The target is a Pvc16 N-terminal domain-containing protein from unclassified Flavobacteriaceae.

Target sequence: MINNVIVSIADRLNEFIKSKLSISEDNVIVSGLLDANKNLNPEAENKLSVFLLNIEEDKVIKNINHQSSPGQNPQIIINLYVMFAAYFNPSNYIESLRYVSMVIEFFQNYSVFDSSNTPLLSDDVGKIYVEISNVSIKEVQDLWTNIGTSYVPSIAYKFKQLKFDGNVITEIISNIGD

Starting minibinder sequence: SSGPPFTPKQREQMAQLARQLLLAFMSQNGVPDSAFPVLAPELMEILDKSKNIDEFFDALIKFFEKLQEEVKKEKEKN

A model of the two together, with the target as the first chain:
Amino acid sequence: MINNVIVSIADRLNEFIKSKLSISEDNVIVSGLLDANKNLNPEAENKLSVFLLNIEEDKVIKNINHQSSPGQNPQIIINLYVMFAAYFNPSNYIESLRYVSMVIEFFQNYSVFDSSNTPLLSDDVGKIYVEISNVSIKEVQDLWTNIGTSYVPSIAYKFKQLKFDGNVITEIISNIGD
Amino acid sequence: SSGPPFTPKQREQMAQLARQLLLAFMSQNGVPDSAFPVLAPELMEILDKSKNIDEFFDALIKFFEKLQEEVKKEKEKN
Repeated sequence: MINNVIVSIADRLNEFIKSKLSISEDNVIVSGLLDANKNLNPEAENKLSVFLLNIEEDKVIKNINHQSSPGQNPQIIINLYVMFAAYFNPSNYIESLRYVSMVIEFFQNYSVFDSSNTPLLSDDVGKIYVEISNVSIKEVQDLWTNIGTSYVPSIAYKFKQLKFDGNVITEIISNIGD
Repeated sequence: SSGPPFTPKQREQMAQLARQLLLAFMSQNGVPDSAFPVLAPELMEILDKSKNIDEFFDALIKFFEKLQEEVKKEKEKN
């Protein structure tokens, strides 16, 4: 579920960017910036990398499953924090800004995702709501220190309302080499 | 020039983003931390004058193009 949500939305963003720039290259990838050995992933160079930062349980939504259905576990609502990082050479810093602006434009135009508007999204996921994440400057600095690379132009989004039954199986997305 | 005007929440988010983008530029170009209190207010002024994201990023790109030229000139002196 988690990987399907991230990959499917990143695919739609890739098509938006290709159309916007009139290019055929796939410059949006779902990958961390570093591999398991802390070497720079060469596939991330001069591309927009999309990777999971964190998972959070959403406790604000009332649990409708409090209805007395014997043997049912409560539904768990998960939010994802997803980074969009424009890893370009320093001489291409301006191009990295253009990619960040296109990410913002995309999510301004498309804030709700389901299988009807997102071809790769699984039919059983329902609706995913996306908004800019309020990541503090210190949290961003700590992130780049932990990754161990130069500070990269990036923006984080919160993907909301991933619904799991009481027997949640957590899928681990490929790590960013941290 | 086109696009929806900023909401107050979006302005705060863009202010945070602008600071993050400045830090990324400074990190990549070896600009001393002492430059941040000088440069960050200029970015906030750009944001304050911008009505929407397109205007903001157009002005932001011009700002960083000038800053990139200044850094290049400083490196050529050394």

Every structure and every effect on binding described here is a computational prediction, not a measurement.

The first variant, Q28->L + F64->Y, underperforms the starting design in silico. Binder Q28, in helix 1, rests against target loop residue P90 and hydrogen-bonds to the backbone of target Y151. Leucine keeps P90 and reaches target Y93, but has no polar group to make that bond. In helix 3, tyrosine meets target Y93 and L97 just as F64 does, while nearby binder I61 loses L97. The missing bond is a plausible cost, though the two changes cannot be separated. The starting design remains the incumbent.

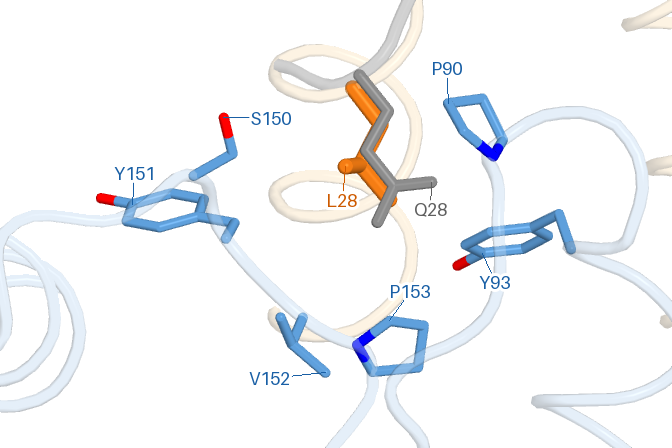
Q28->L beside target P90, Y93 and Y151, with the old side chain in gray, the new one in orange and target residues in blue. Only one of the repeated predictions is pictured each time, with dashes for its possible hydrogen bonds; the discussion ignores those that don't recur across predictions.

With Q28->T alone, predicted binding is reduced. Threonine still touches target P90 but makes no bond to the Y151 backbone, and a new hydrogen bond from binder Q13 to the backbone of target I132 does not compensate. Polarity alone seems insufficient here: glutamine probably also supplies the necessary reach.

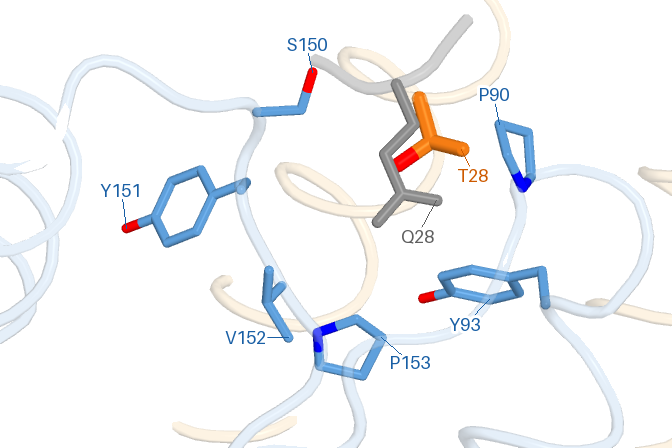
Q28->T with target P90, Y93 and S150 through P153.

R19->V is predicted to diminish binding. Binder R19, in helix 1, lies against target I137, and the much shorter valine finds no lasting partner. The lost packing may matter, as may valine's poorer fit in a helix. The incumbent keeps its arginine.

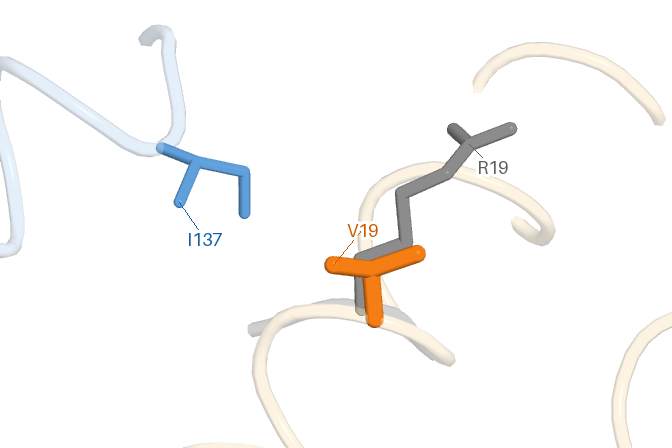
R19->V near target I137.

N29->Q outperforms the starting design in silico and becomes the incumbent. Binder N29, in helix 1, has no consistent contact with the target, whereas glutamine hydrogen-bonds to the backbone of target P90. Binder S27 also gains a bond to the backbone of target Y151. An extra methylene apparently brings the amide within range, helping to tie this part of the helix to both target loops.

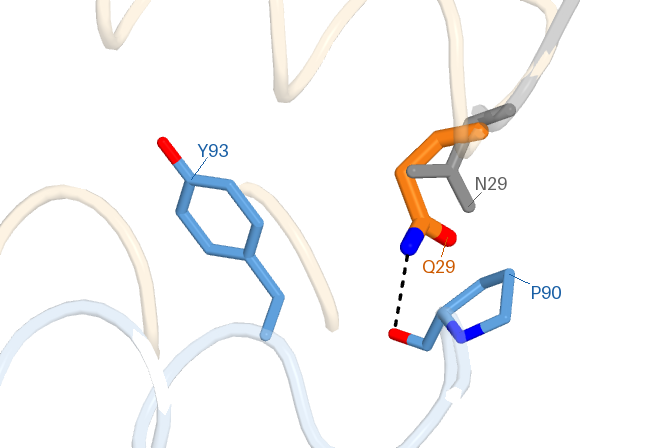
N29->Q with target P90 and Y93.

For R19->F + Q28->K, predicted binding is sharply reduced. Phenylalanine preserves the packing of position 19 on target I137. Lysine, however, only grazes target Y87, P90, S150 and Y151, and glutamine's bond to the Y151 backbone is gone. Binder S27 loses its bond to that backbone too, and binder I61 leaves target L97, although binder Q20 gains a bond to the backbone of target S154. Neither change is isolated, but the result fits the earlier signs that position 28 needs its amide. Both are discarded.

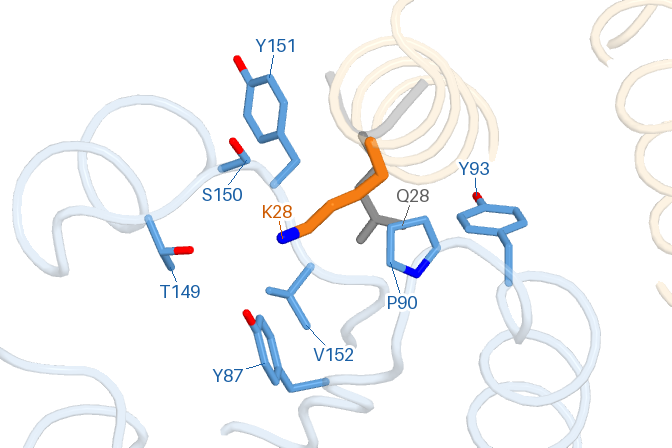
Q28->K among target Y87, P90, Y93, S150 and Y151.

M14->L + F57->H underperforms the incumbent in silico by a wide margin. At binder position 14, in helix 1, leucine touches target I104 as methionine does. The larger shift is in helix 3, where binder F57 covers target V100, S101 and I104. Histidine instead lies against R98 and S101 and hydrogen-bonds to S101, giving up the greasy V100 and I104. Binder Q13 also gains a bond to the target I132 backbone. Trading nonpolar packing for a polar ring is the likelier problem, though a cost from M14->L cannot be excluded.

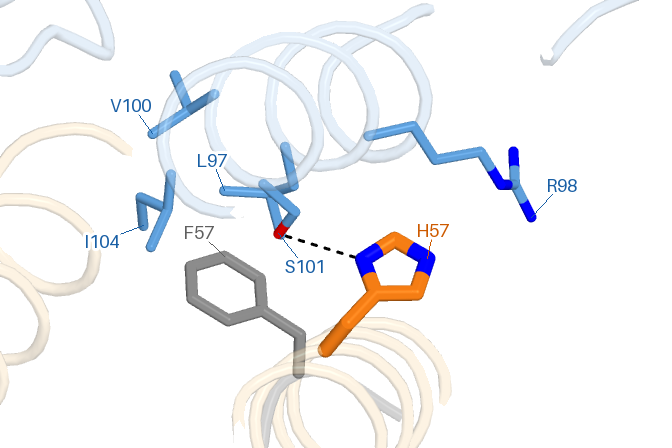
F57->H with target R98, V100, S101 and I104.

L21->F is predicted to diminish binding. Binder L21, in helix 1, sits against target L97 and P153, and its backbone hydrogen-bonds to target Y93. Phenylalanine retains all of this and adds V100, but its neighbours shift: binder F57 loses V100, binder A24 moves from target P153 to V152, and binder S27 loses its bond to Y151. The ring seems to crowd a site that leucine already fills, so L21 stays.

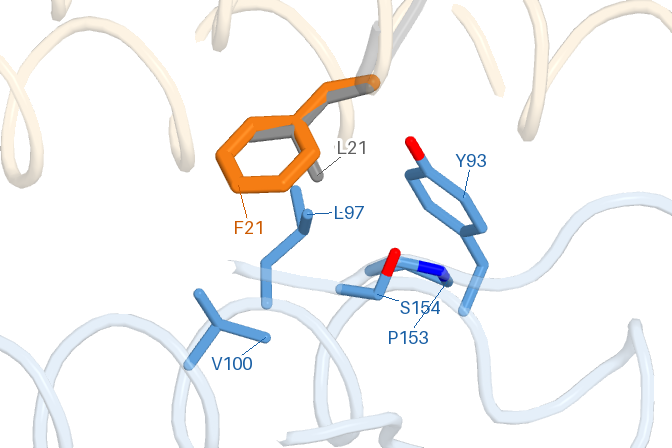
L21->F with target Y93, L97, V100 and P153.

A24->S also underperforms in silico. The methyl of binder A24, in helix 1, tucks against target Y151 and P153. Serine hydrogen-bonds to the Y151 backbone but gives up P153, while binder S27 loses its own bond to Y151 and binder L17 loses target I155. The hydroxyl appears merely to replace an existing bond at the expense of nonpolar packing, and alanine is retained.

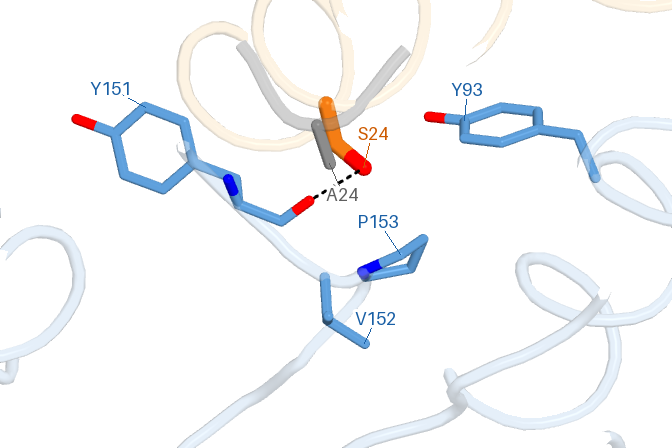
A24->S with target Y93, Y151, V152 and P153.

D54->R + F57->M is predicted to boost binding, and both changes enter the incumbent. Binder D54, in helix 3, has no stable contact here, and in the starting design it lies near the like charge of target E105. Arginine forms a salt bridge with E105, despite approaching positively charged target K20. Methionine keeps position 57 on target S101 and I104 without the V100 contact. Better charge matching and a flexible nonpolar side chain could each contribute. Binder R19 also loses target I137, so that contact is evidently not essential.

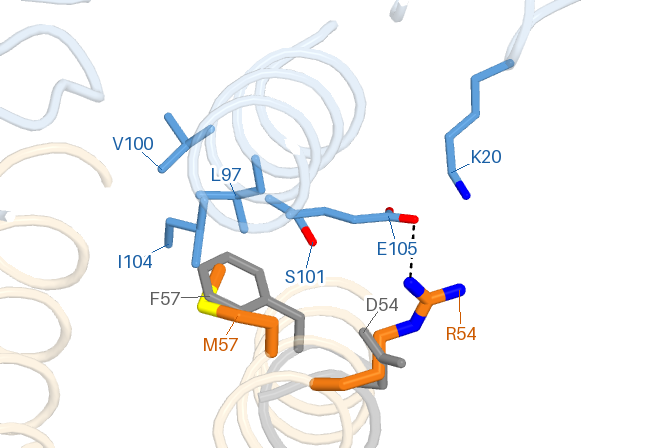
D54->R + F57->M with target K20, V100, S101, I104 and E105.

I53->M leaves predicted binding essentially unchanged. Binder I53, in helix 3, contacts target Q108. Methionine extends to I104 and I132 as well, and binder P4 picks up Q108. The added contacts do not explain the flat result, unless fixing a flexible side chain in place offsets them. The incumbent keeps I53.

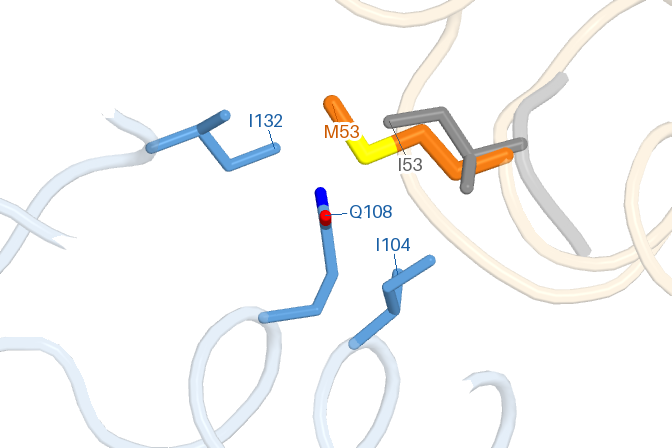
I53->M with target I104, Q108 and I132.

Q16->N performs about as well as the incumbent in silico and is not adopted. Either amide at this helix 1 position of the binder only brushes target V135 and I137, which suggests that little depends on its length. Binder Q20 gains hydrogen bonds to target S154 and the V152 backbone, with no evident benefit.

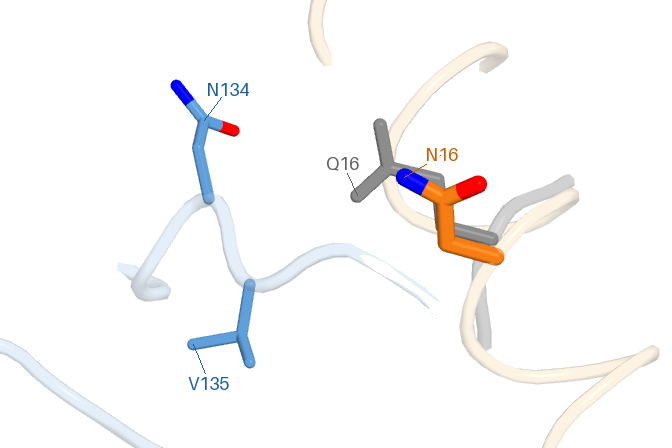
Q16->N near target N134 and V135.

With Q20->F, predicted binding is improved, and this variant takes over as the incumbent. Binder Q20, in helix 1, packs against target I137 and V140. Phenylalanine keeps both and reaches Q141, W144, Y151 and V152, occupying a largely hydrophobic hollow between a target helix and a loop. Elsewhere, binder L23 gains target Q141, binder Q28 gains target Y93, and the backbone of binder F25 bonds to Y93. A broad nonpolar ring probably suits these surroundings better than an amide and helps to seat the whole helix.

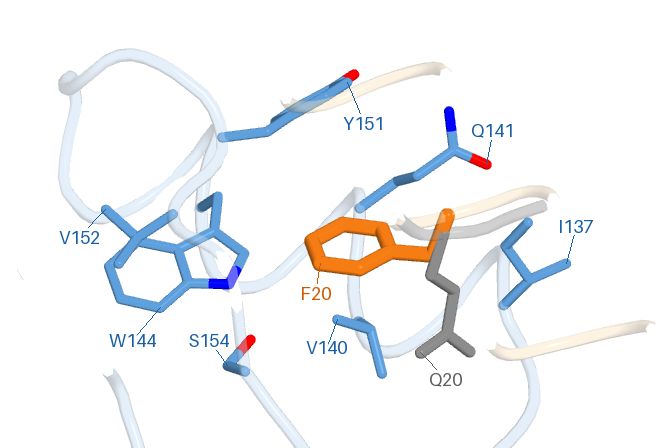
Q20->F among target I137, V140, Q141, W144, Y151 and V152.

Q68->R makes no appreciable difference to predicted binding. Binder Q68, in helix 3, skims target P90, S91, Y93 and I94. Arginine settles against I94 but forms no salt bridge, and this modest packing seems to add little. Q68 stays.

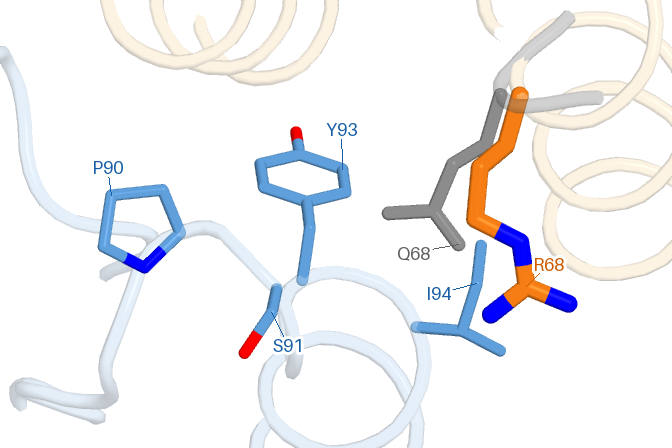
Q68->R with target P90, S91, Y93 and I94.

L21->W + S27->D is predicted to diminish binding greatly. Tryptophan preserves the contacts of binder L21, adds target V100 and hydrogen-bonds to the target S154 backbone. Aspartate, though, loses both the packing and the backbone bond that binder S27 makes with target Y151. Binder L23 comes away from target Q141 and Y151, and binder F25 loses its bond to target Y93. Excess bulk at 21 would echo the phenylalanine result, and aspartate cannot donate a hydrogen bond as serine can. Either or both may be responsible, and neither is kept.

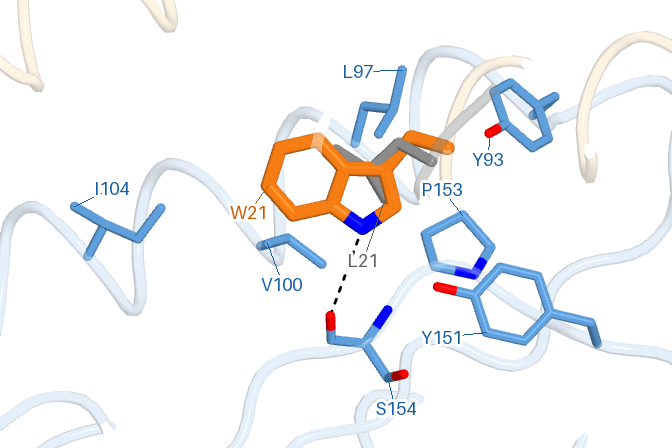
L21->W with target Y93, L97, V100, P153 and S154.

For Q13->L, predicted binding is about the same. Both side chains at this helix 1 position of the binder lie on target strand residue I132, so the contact seems not to require an amide. Binder F25 loses its bond to target Y93 and binder R54 its packing on target E105, without a clear penalty. The incumbent retains Q13.

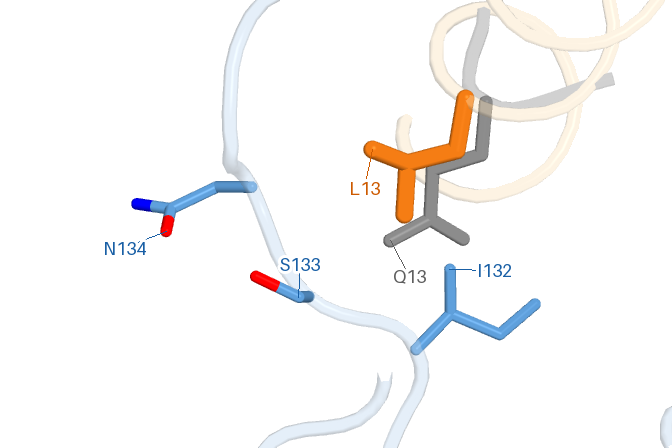
Q13->L with target I132, S133 and N134.

R54->K is level with the incumbent in silico. Binder R54 hydrogen-bonds to target S101, and both packs against and forms a salt bridge with E105. Lysine holds none of these contacts, and binder F25 and Q28 each lose an interaction with target Y93. The salt bridge therefore looks dispensable. The earlier gain may owe more to removing aspartate's negative charge, or to M57. Arginine is kept.

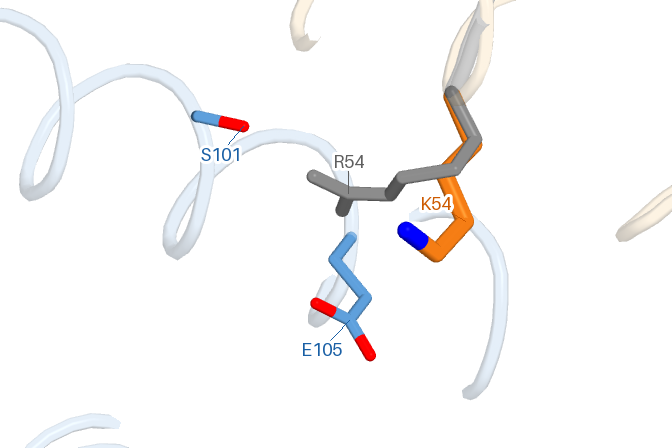
R54->K with target S101 and E105.

L23->I has no clear effect on predicted binding and is left out. Binder L23, in helix 1, touches target Q141 and Y151, while isoleucine touches only Y151. Nonpolar cover for the tyrosine may be all this position needs to provide.

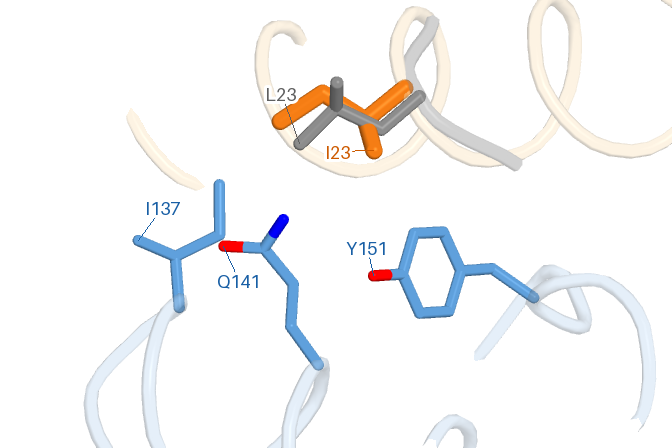
L23->I with target I137, Q141 and Y151.

The best design carries Q20->F + N29->Q + D54->R + F57->M. It far outperforms the starting design in silico, and its interface is predicted with confidence.

Final sequence: SSGPPFTPKQREQMAQLARFLLLAFMSQQGVPDSAFPVLAPELMEILDKSKNIREFMDALIKFFEKLQEEVKKEKEKN

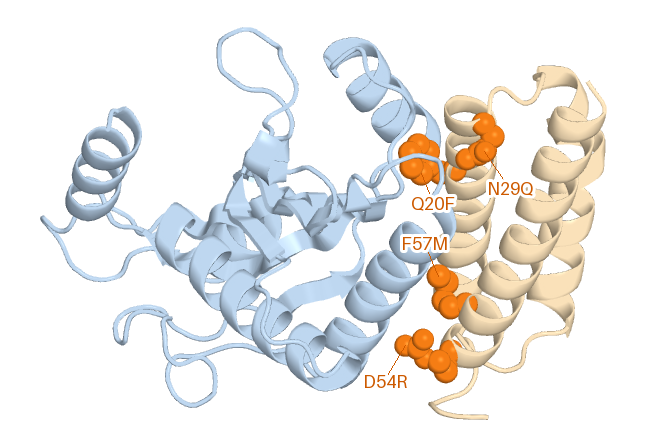
The final complex, with the target in pale blue, the binder in pale orange and the side chains that differ from the start as orange spheres.

The predictions favor a binder whose helix 1 combines well-sized nonpolar side chains with hydrogen bonds to the target's loop backbones. Binder position 20 benefits from an aromatic ring in the hollow lined by target I137, V140, W144, Y151 and V152. Binder L21 and A24, against target L97, Y151 and P153, do best as they are: leucine rather than a larger ring, and alanine rather than serine. Binder S27 and Q28 bond to the backbone of target Y151, and binder Q29 to that of target P90, so the models favor a small hydroxyl followed by two long amides.

On helix 3, the predictions favor a nonpolar residue such as methionine at binder position 57, over target S101 and I104, and a positive residue at 54, near target E105, although these two are only introduced together. Binder I61, F64 and E65 complete this face against target Y93, I94, L97 and R98. Binder positions 13, 16, 23, 53 and 68 tolerate the substitutions tried without gaining from them.

The predictions argue against replacing binder Q28, adding bulk at 21, or putting serine at 24 or valine at 19. Histidine at 57 and aspartate at 27 are also suspect, on evidence from paired changes. Above all, they disfavor gaining a new contact at the cost of the existing hold on the target's Y151 loop.